# Substitutions in a minibinder against a Leifsonia MarR-type protein

The target is an HTH marR-type domain-containing protein from Leifsonia.

Target sequence: MELTEPTDPAPAIARIRDELTTATRRGSARARRTHPSLSLVDQSLLNFIEANPGARGVDIANHFQLHKSTVSRQLKILFDLGLVQFAPDAAGSGAGPATRGQAIELTASGRILQAESSAELLAALTDRLAHWGADDLETFAALLSRYNSGA

Starting binder sequence: SEDEEVAYRMSYSLFEEDEADKAEELYRRFIREFKAANGDGGATSEEFFDAFPDFLEIFFDELAAAQ

The predicted pose of the binder on its target:
């Protein structure tokens, strides 16, 4: 039985690049078909804000690795659409510096739209992954989480 | 005003708690320059939101250049 050379990672990395590119393009096309007024970027912000109570613009910038000006532009779109608002200050204004409580939260309309877009993506993934075994699903989810946590 | 409140909260939302001096500088410079361009009491919140991202890029470019 011959021993194999350690596998060169470059071909696998190139395949990952190509697959991520394809998945991103397909996701953007689906988002445009289902919510023409909301980009995939808009939906990702709604999802993050919903999942992260207390998130501020700086938290968005850190999570997505974006410049603060980019975050400001993306938030402007959501503010103009009435989907987000600033959270009220915790326990009133007198407890600390005025900078506390500058969190962004979903409005009632934002929560509805976030839930709709999240459910549509979940349904699309469920259909796409319908024939996958449970072990493969868990492995894929774990590898994606590991990939995203390194950034 | 409502516009100044939004400008204040957005400026402070974009910085960590220990960067409050930068948030305050951003807010005060933006309000000063925005009022100079648009006059007293005339700006809407929509006009503010249109201007703020471009101003922020200039602000950070100047901050980086000063280092």
């Amino acid at each position: 039985m011959e021993l194999t050379e350690p596998t060169d990672p470059a071909p696998a990395i190139a395949r990952i690049r190509d697959e991520l590119t394809t998945a991103t393009r397909r996701g953007s096309a689906r988002a445009r078909r289902t919510h023409p007024s909301l980009s995939l970027v808009d939906q990702s912000l709604l999802n993050f804000i919903e999942a992260n109570p207390g998130a501020r613009g700086v938290d968005i910038a850190n999570h997505f690795q974006l410049h603060k000006s980019t975050v400001s532009r993306q938030l402007k779109i959501l503010f103009d659409l009435g989907l987000v608002q600033f959270a009220p200050d915790a326990a009133g204004s007198g407890a600390g510096p005025a900078t506390r409580g500058q969190a962004i939260e979903l409005t009632a309309s934002g929560r509805i739209l976030q839930a709709e877009s999240s459910a549509e993506l979940l349904a699309a993934l469920t259909d796409r992954l319908a024939h996958w075994g449970a072990d493969d699903l868990e492995t894929f989810a774990a590898l994606l989480s590991r990939y995203n946590s390194g950034a | 005003s409502e516009d100044e409140e939004v400008a204040y909260r957005m400026s402070y939302s974009l910085f960590e708690e220990d960067e409050a001096d930068k948030a305050e500088e951003l807010y005060r410079r933006f309000i000063r320059e925005f009022k100079a361009a648009n006059g007293d009491g005339g700006a809407t919140s929509e006009e503010f939101f249109d201007a703020f991202p471009d101003f922020l890029e200039i602000f950070f470019d100047e901050l980086a250049a000063a280092q």

Nothing here is measured in a laboratory: every structure and every outcome is a computed prediction.

## Phe15 to Leu and Glu16 to Asp

In the loop after the binder's first helix, Phe15 rests against the target's Lys68, while Glu16 forms a salt bridge with Arg56, touches Val58 and hydrogen-bonds to Asn62. The mutant's predicted affinity decreases. No reliable bound structure emerges, so shorter reach from either side chain is only a possible explanation.

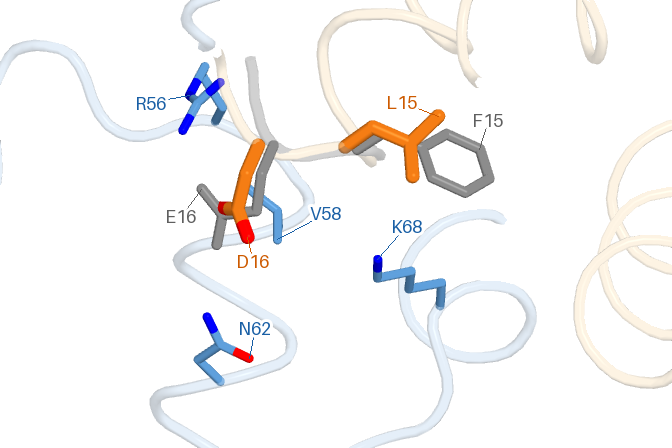
Phe15 to Leu and Glu16 to Asp, with old side chains gray, new ones orange and the target's Arg56, Val58, Asn62 and Lys68 blue. Only one of the repeated predictions is pictured each time, with dashes for its possible hydrogen bonds; the text follows the consensus of the predictions, so the two can differ.

## Met10 to Glu, Glu16 to Thr, Phe49 to Leu and Asp50 to Pro

Met10, in the first helix, meets the target's Leu75, Phe79 and Phe86, and Glu16 pairs with Arg56. In the third helix, Phe49 touches the target's Lys76 and Phe79, and Asp50 pairs with Lys76. Predicted binding falls far below the starting design's, and the placement is uncertain. A charge among hydrophobic residues and a proline within a helix are both plausible liabilities.

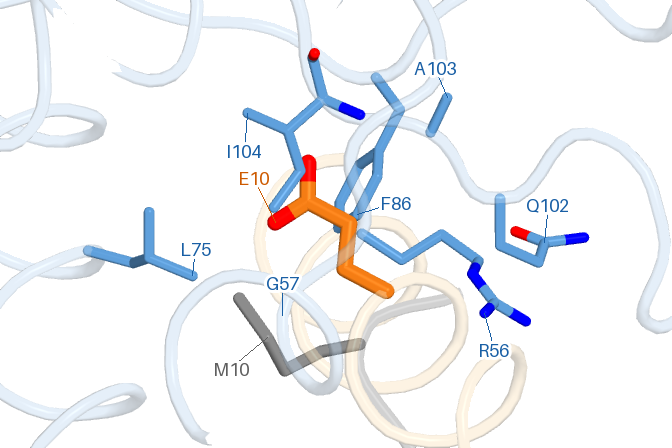
Met10 to Glu, overlaid on the earlier pose, near the target's Leu75, Phe86 and Ile104.

## Ser13 to Phe and Pro53 to Phe

Ser13, in the first helix, hydrogen-bonds to the target's backbone at Gly57, Val58 and Gln102. Pro53, in the third, lies against the target's Ser72 and Arg73. The model suggests that this pair greatly enhances recognition, and the mutant becomes the working design.

Phe13 keeps the backbone bonds to Gly57 and Val58 and reaches the target's Leu75, Phe86 and Ile104, while Phe53 adds Lys76. The backbone at binder positions 12 and 15 now bonds to the target's Arg56. Filling a hydrophobic pocket probably helps, as may removing a helical proline, but the contributions cannot be separated.

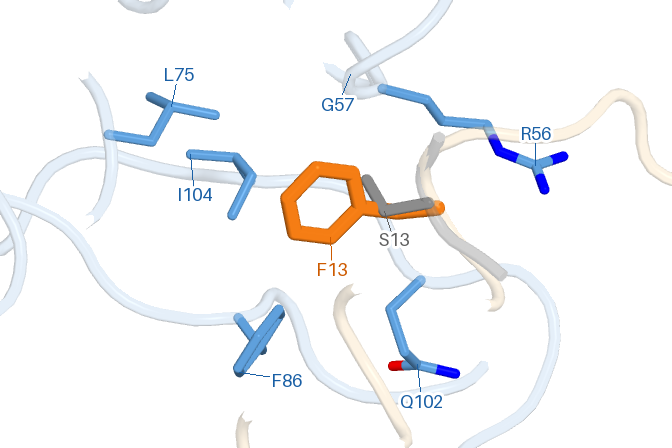
Ser13 to Phe among the target's Gly57, Leu75, Phe86 and Ile104.

## Arg9 to Gln, Tyr12 to Val, Glu17 to Asp and Phe49 to Tyr

Arg9 touches the target's Phe86 and Gln102, Tyr12 and Glu17 engage its Arg56, and Phe49 leans on its Lys76. The predicted result is much weaker binding. The Arg56 interactions survive, but Tyr49 only grazes Lys76, and the binder's Phe13 and Leu14 lose contacts with the target's Val58, Gly57 and Lys68. The interface may be loosening in both helices.

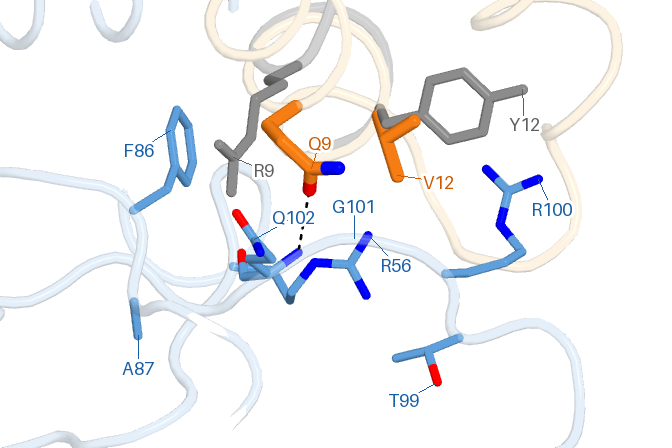
Arg9 to Gln and Tyr12 to Val near the target's Arg56, Phe86 and Gln102.

## Met10 to Leu

Met10 now lies against the target's Lys76. The predicted effect of leucine is reduced binding. Leu10 contacts Phe86 instead, and the binder's Phe13 gains the target's Ile60 but loses its backbone bond to Val58. A branched side chain may fit here less readily than flexible methionine.

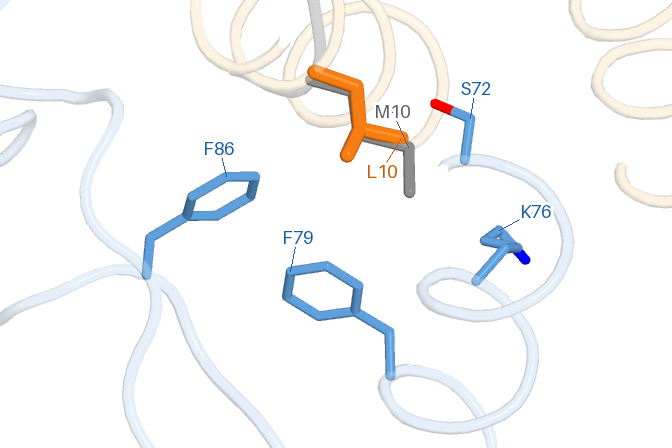
Met10 to Leu beside the target's Lys76, Phe79 and Phe86.

## Tyr8 to Gln and Phe49 to Glu

Tyr8 has no lasting contact with the target, whereas Phe49 rests on the target's Lys76. Predicted affinity drops sharply, with no dependable binding arrangement. Glutamate might pair with lysine, but it removes a broad nonpolar surface and brings negative charge near the target's Asp80. A cost from replacing Tyr8 remains possible.

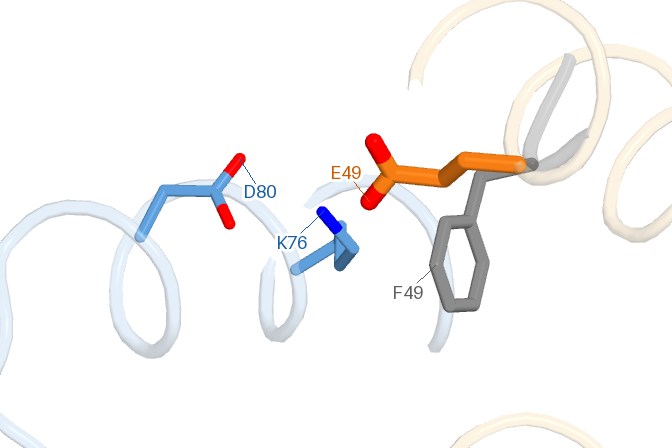
Phe49 to Glu, overlaid on the earlier pose, with the target's Lys76 and Asp80.

## Val6 to Leu

Val6, early in the first helix, touches the target's Phe86. The mutant is a predicted improvement and becomes the working design. Leu6 keeps Phe86 and extends to Lys76 and Phe79, so its extra length probably covers more of this largely hydrophobic patch. The binder's Phe13 again loses its bond to the target's Val58, which therefore seems dispensable.

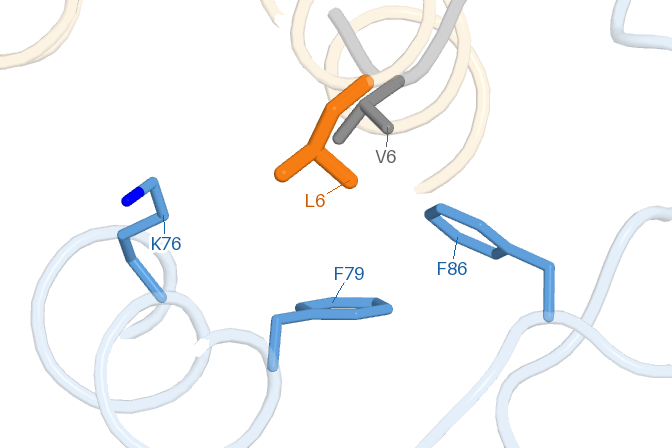
Val6 to Leu against the target's Lys76, Phe79 and Phe86.

## Arg9 to Gln

Arg9 lies against the target's Phe86. The model suggests that glutamine leaves recognition essentially unchanged, and the working design keeps arginine. Gln9 retains Phe86 and adds Gln102, implying that the positive charge matters little here.

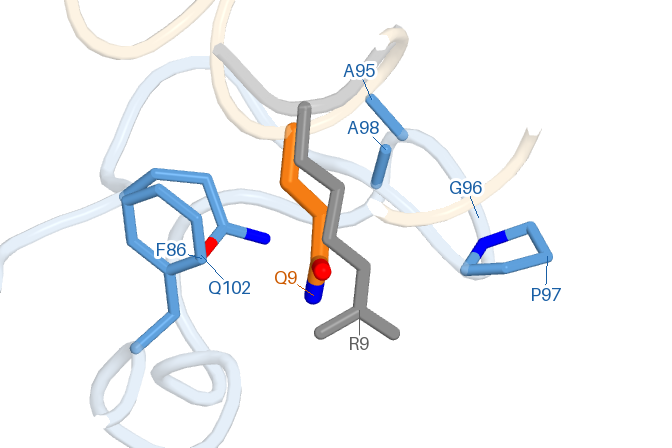
Arg9 to Gln near the target's Phe86 and Gln102.

## Glu16 to Ser and Phe49 to Leu

Glu16 by now only brushes the target's Arg56 and Val58, while Phe49 still contacts its Lys76. The mutant is predicted to bind much more weakly. Ser16 is just as peripheral, but Leu49 scarcely reaches Lys76, and the binder's Leu6 loses that lysine too. The missing ring is the likelier cause, though it is not tested alone.

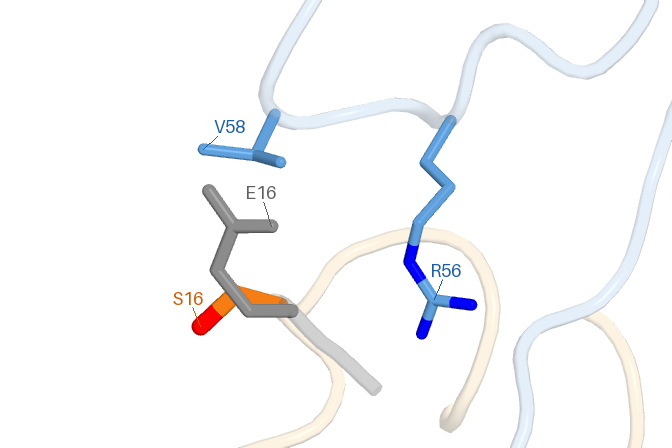
Glu16 to Ser beside the target's Arg56 and Val58.

## Arg9 to Trp and Asp54 to Glu

Arg9 contacts the target's Phe86, and Asp54, in the third helix, forms a salt bridge with its Arg73. The predicted effect is reduced binding. Trp9 touches Phe86 and Gln102, much as glutamine does, while Glu54 makes only glancing contact with Arg73. Either the bulky ring or the lost bridge could be responsible.

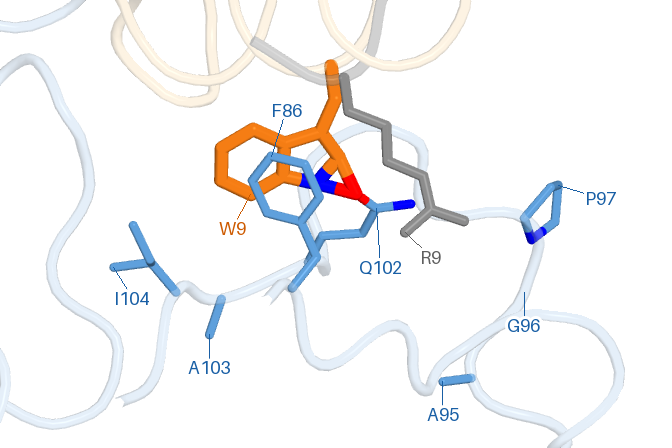
Arg9 to Trp near the target's Phe86, Pro97 and Gln102.

## Phe13 to Trp, Leu14 to Tyr, Phe53 to Arg and Phe60 to Leu

Phe13 occupies the target's pocket at Leu75, Phe86 and Ile104. Leu14 and Phe60 touch its Lys68, and Phe53 spans its Ser72, Arg73 and Lys76. Predicted affinity decreases steeply, and the complex cannot be modelled with confidence. Tryptophan may overfill the pocket, and Arg53 would face like charges, but no single cause is established.

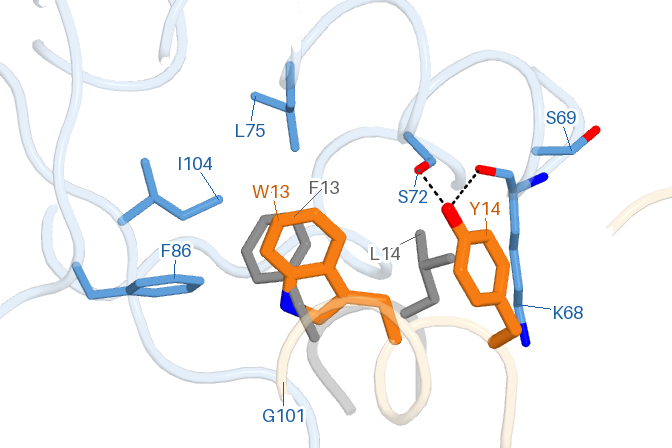
Phe13 to Trp and Leu14 to Tyr with the target's Lys68, Leu75, Phe86 and Ile104.

## Leu56 to Ala

Leu56, in the third helix, sits against the target's Ser69. The mutant is a large predicted regression from the working design. Ala56 makes no persistent contact, and the binder's neighboring Glu57 loses the target's His67. Leucine probably fills space that seats this helix, and it may support the binder's own fold as well.

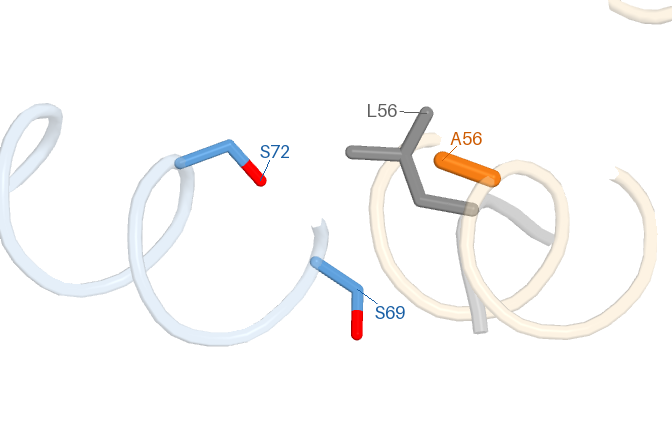
Leu56 to Ala opposite the target's Ser69 and Ser72.

## Met10 to Phe and Phe60 to Leu

Met10 currently touches the target's Ser72, and Phe60 its Lys68. The model suggests that these substitutions hinder recognition. Phe10 spreads to the target's Leu75, Lys76, Phe79 and Phe86, and Leu60 adds Ser69, yet the binder's Glu57 and Asp61 both lose the target's His67. Broader contact in one place may come at the expense of fit elsewhere.

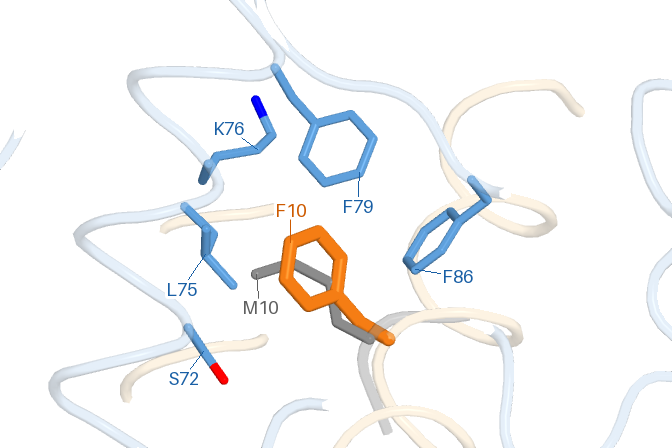
Met10 to Phe among the target's Ser72, Leu75, Lys76, Phe79 and Phe86.

## Glu16 to Pro

Glu16 makes only marginal contact with the target's Arg56 and Val58. Binding is predicted to stay about the same, and the substitution is not kept. Pro16 settles against Val58, while the binder's Leu14 loses a backbone bond to the target's Lys68. At this stage the loop apparently does not need glutamate here.

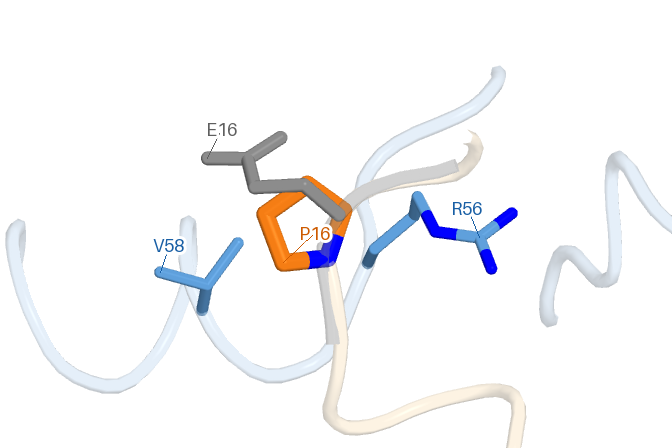
Glu16 to Pro beside the target's Arg56 and Val58.

## Arg9 to Gln, Glu17 to Pro, Phe49 to Trp and Phe53 to Tyr

Arg9 touches the target's Phe86, Glu17 its Gly101, Phe49 its Lys76, and Phe53 its Ser72, Arg73 and Lys76. The predicted effect is enhanced binding, and all four substitutions enter the working design.

Pro17 now lies against the target's Arg56, and the other three keep their partners. The binder's Met10 gains the target's Leu75 and Phe79, while Asp54 loses its bridge to Arg73. A stiffer loop or larger aromatic surfaces could explain the gain. Gln9, neutral on its own, probably contributes little.

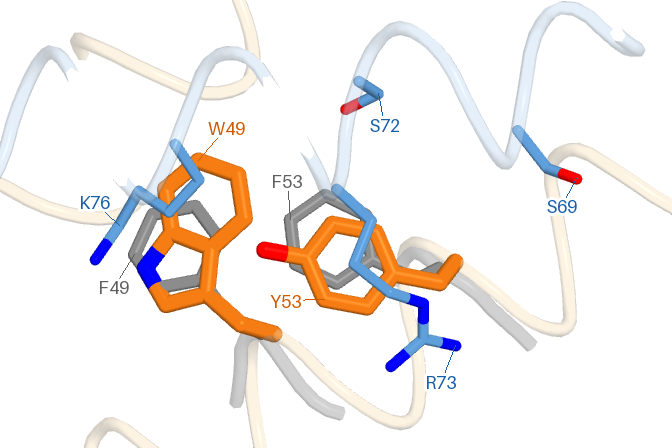
Phe49 to Trp and Phe53 to Tyr facing the target's Ser72, Arg73 and Lys76.

## Leu26 to Tyr and Tyr53 to Phe

Leu26, in the second helix, lies away from the target, while Tyr53 covers the target's Ser72, Arg73 and Lys76. The mutant's predicted affinity decreases. Phe53 keeps those partners and Asp54 regains its bridge, but the binder's contacts with the target's His67 disappear and Met10 loses Phe86. The missing hydroxyl may matter, or Tyr26, still out of contact, may disturb the fold.

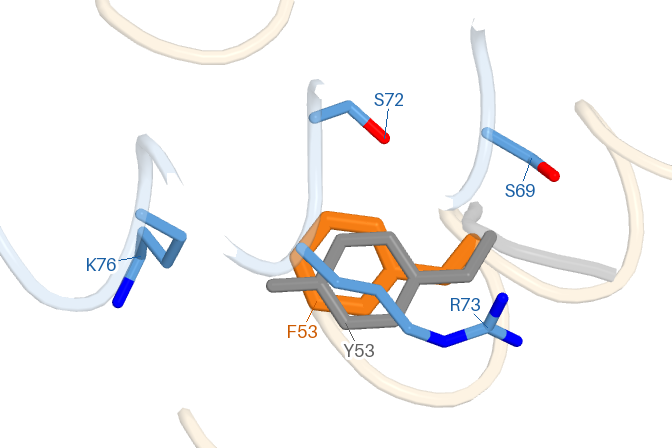
Tyr53 to Phe opposite the target's Ser72, Arg73 and Lys76.

## Leu6 to Phe and Phe60 to Asp

Leu6 contacts the target's Lys76, Phe79 and Phe86, and Phe60 its Lys68. The mutant is a predicted step back from the working design. Both new residues keep the same partners, but Asp60 forms no salt bridge, and the binder's Met10 and Phe13 lose hydrophobic contacts. Phe6 may crowd its neighbors, or aspartate may substitute poorly for a ring.

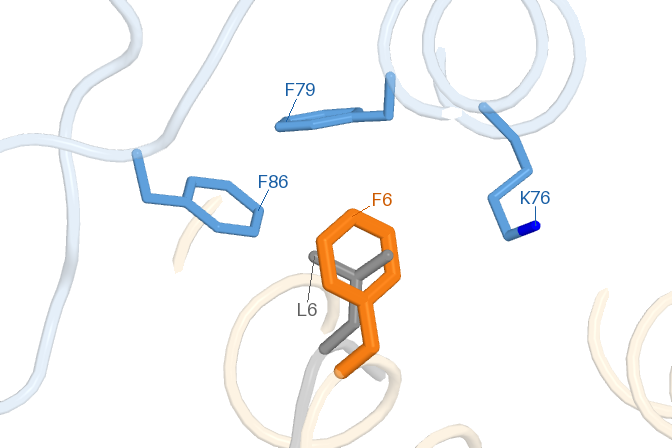
Leu6 to Phe against the target's Lys76, Phe79 and Phe86.

## What the target wants from a binder

The best design carries Leu6, Gln9, Phe13, Pro17, Trp49 and Tyr53. It has a confidently modelled interface and is predicted to bind far better than the starting design.

Final binder sequence: SEDEELAYQMSYFLFEPDEADKAEELYRRFIREFKAANGDGGATSEEFWDAFYDFLEIFFDELAAAQ

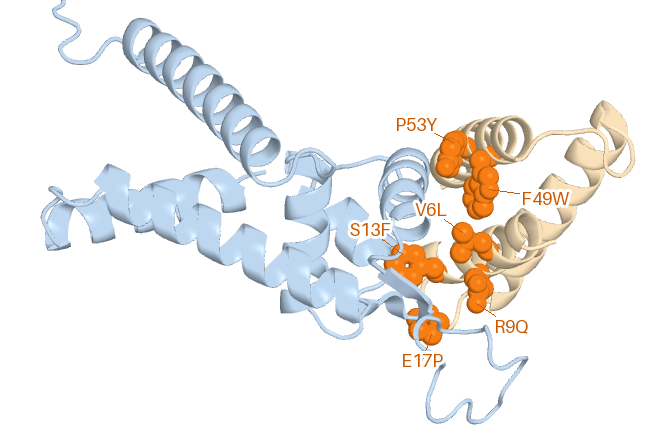
The final complex, with the target pale blue, the binder pale orange and side chains that differ from the start as orange spheres.

In the binder's first helix, the predictions favor Leu6, flexible Met10 and Phe13 over the target's hydrophobic patch of Leu75, Phe79, Phe86 and Ile104. Backbone hydrogen bonds from binder positions 12, 13 and 15 secure the target's Arg56 and Gly57. Position 9 accepts arginine or glutamine, and loop position 16 tolerates proline.

In the third helix, they favor aromatic residues against the target's long basic side chains: Trp49 on Lys76, Tyr53 on Arg73 and Lys76, and Phe60 on Lys68. Leu56 needs its bulk opposite the target's Ser69, and the binder's Glu57 and Asp61 complete the interface at His67.

The predictions argue most directly against alanine at 56 and leucine at 10. Mutants with leucine, tyrosine or glutamate at 49, leucine or aspartate at 60, or larger rings at 6, 10 or 13 also fare worse, though always alongside other substitutions. Overall, the predictions favor well-fitted nonpolar surface over extra bulk or added acidic residues.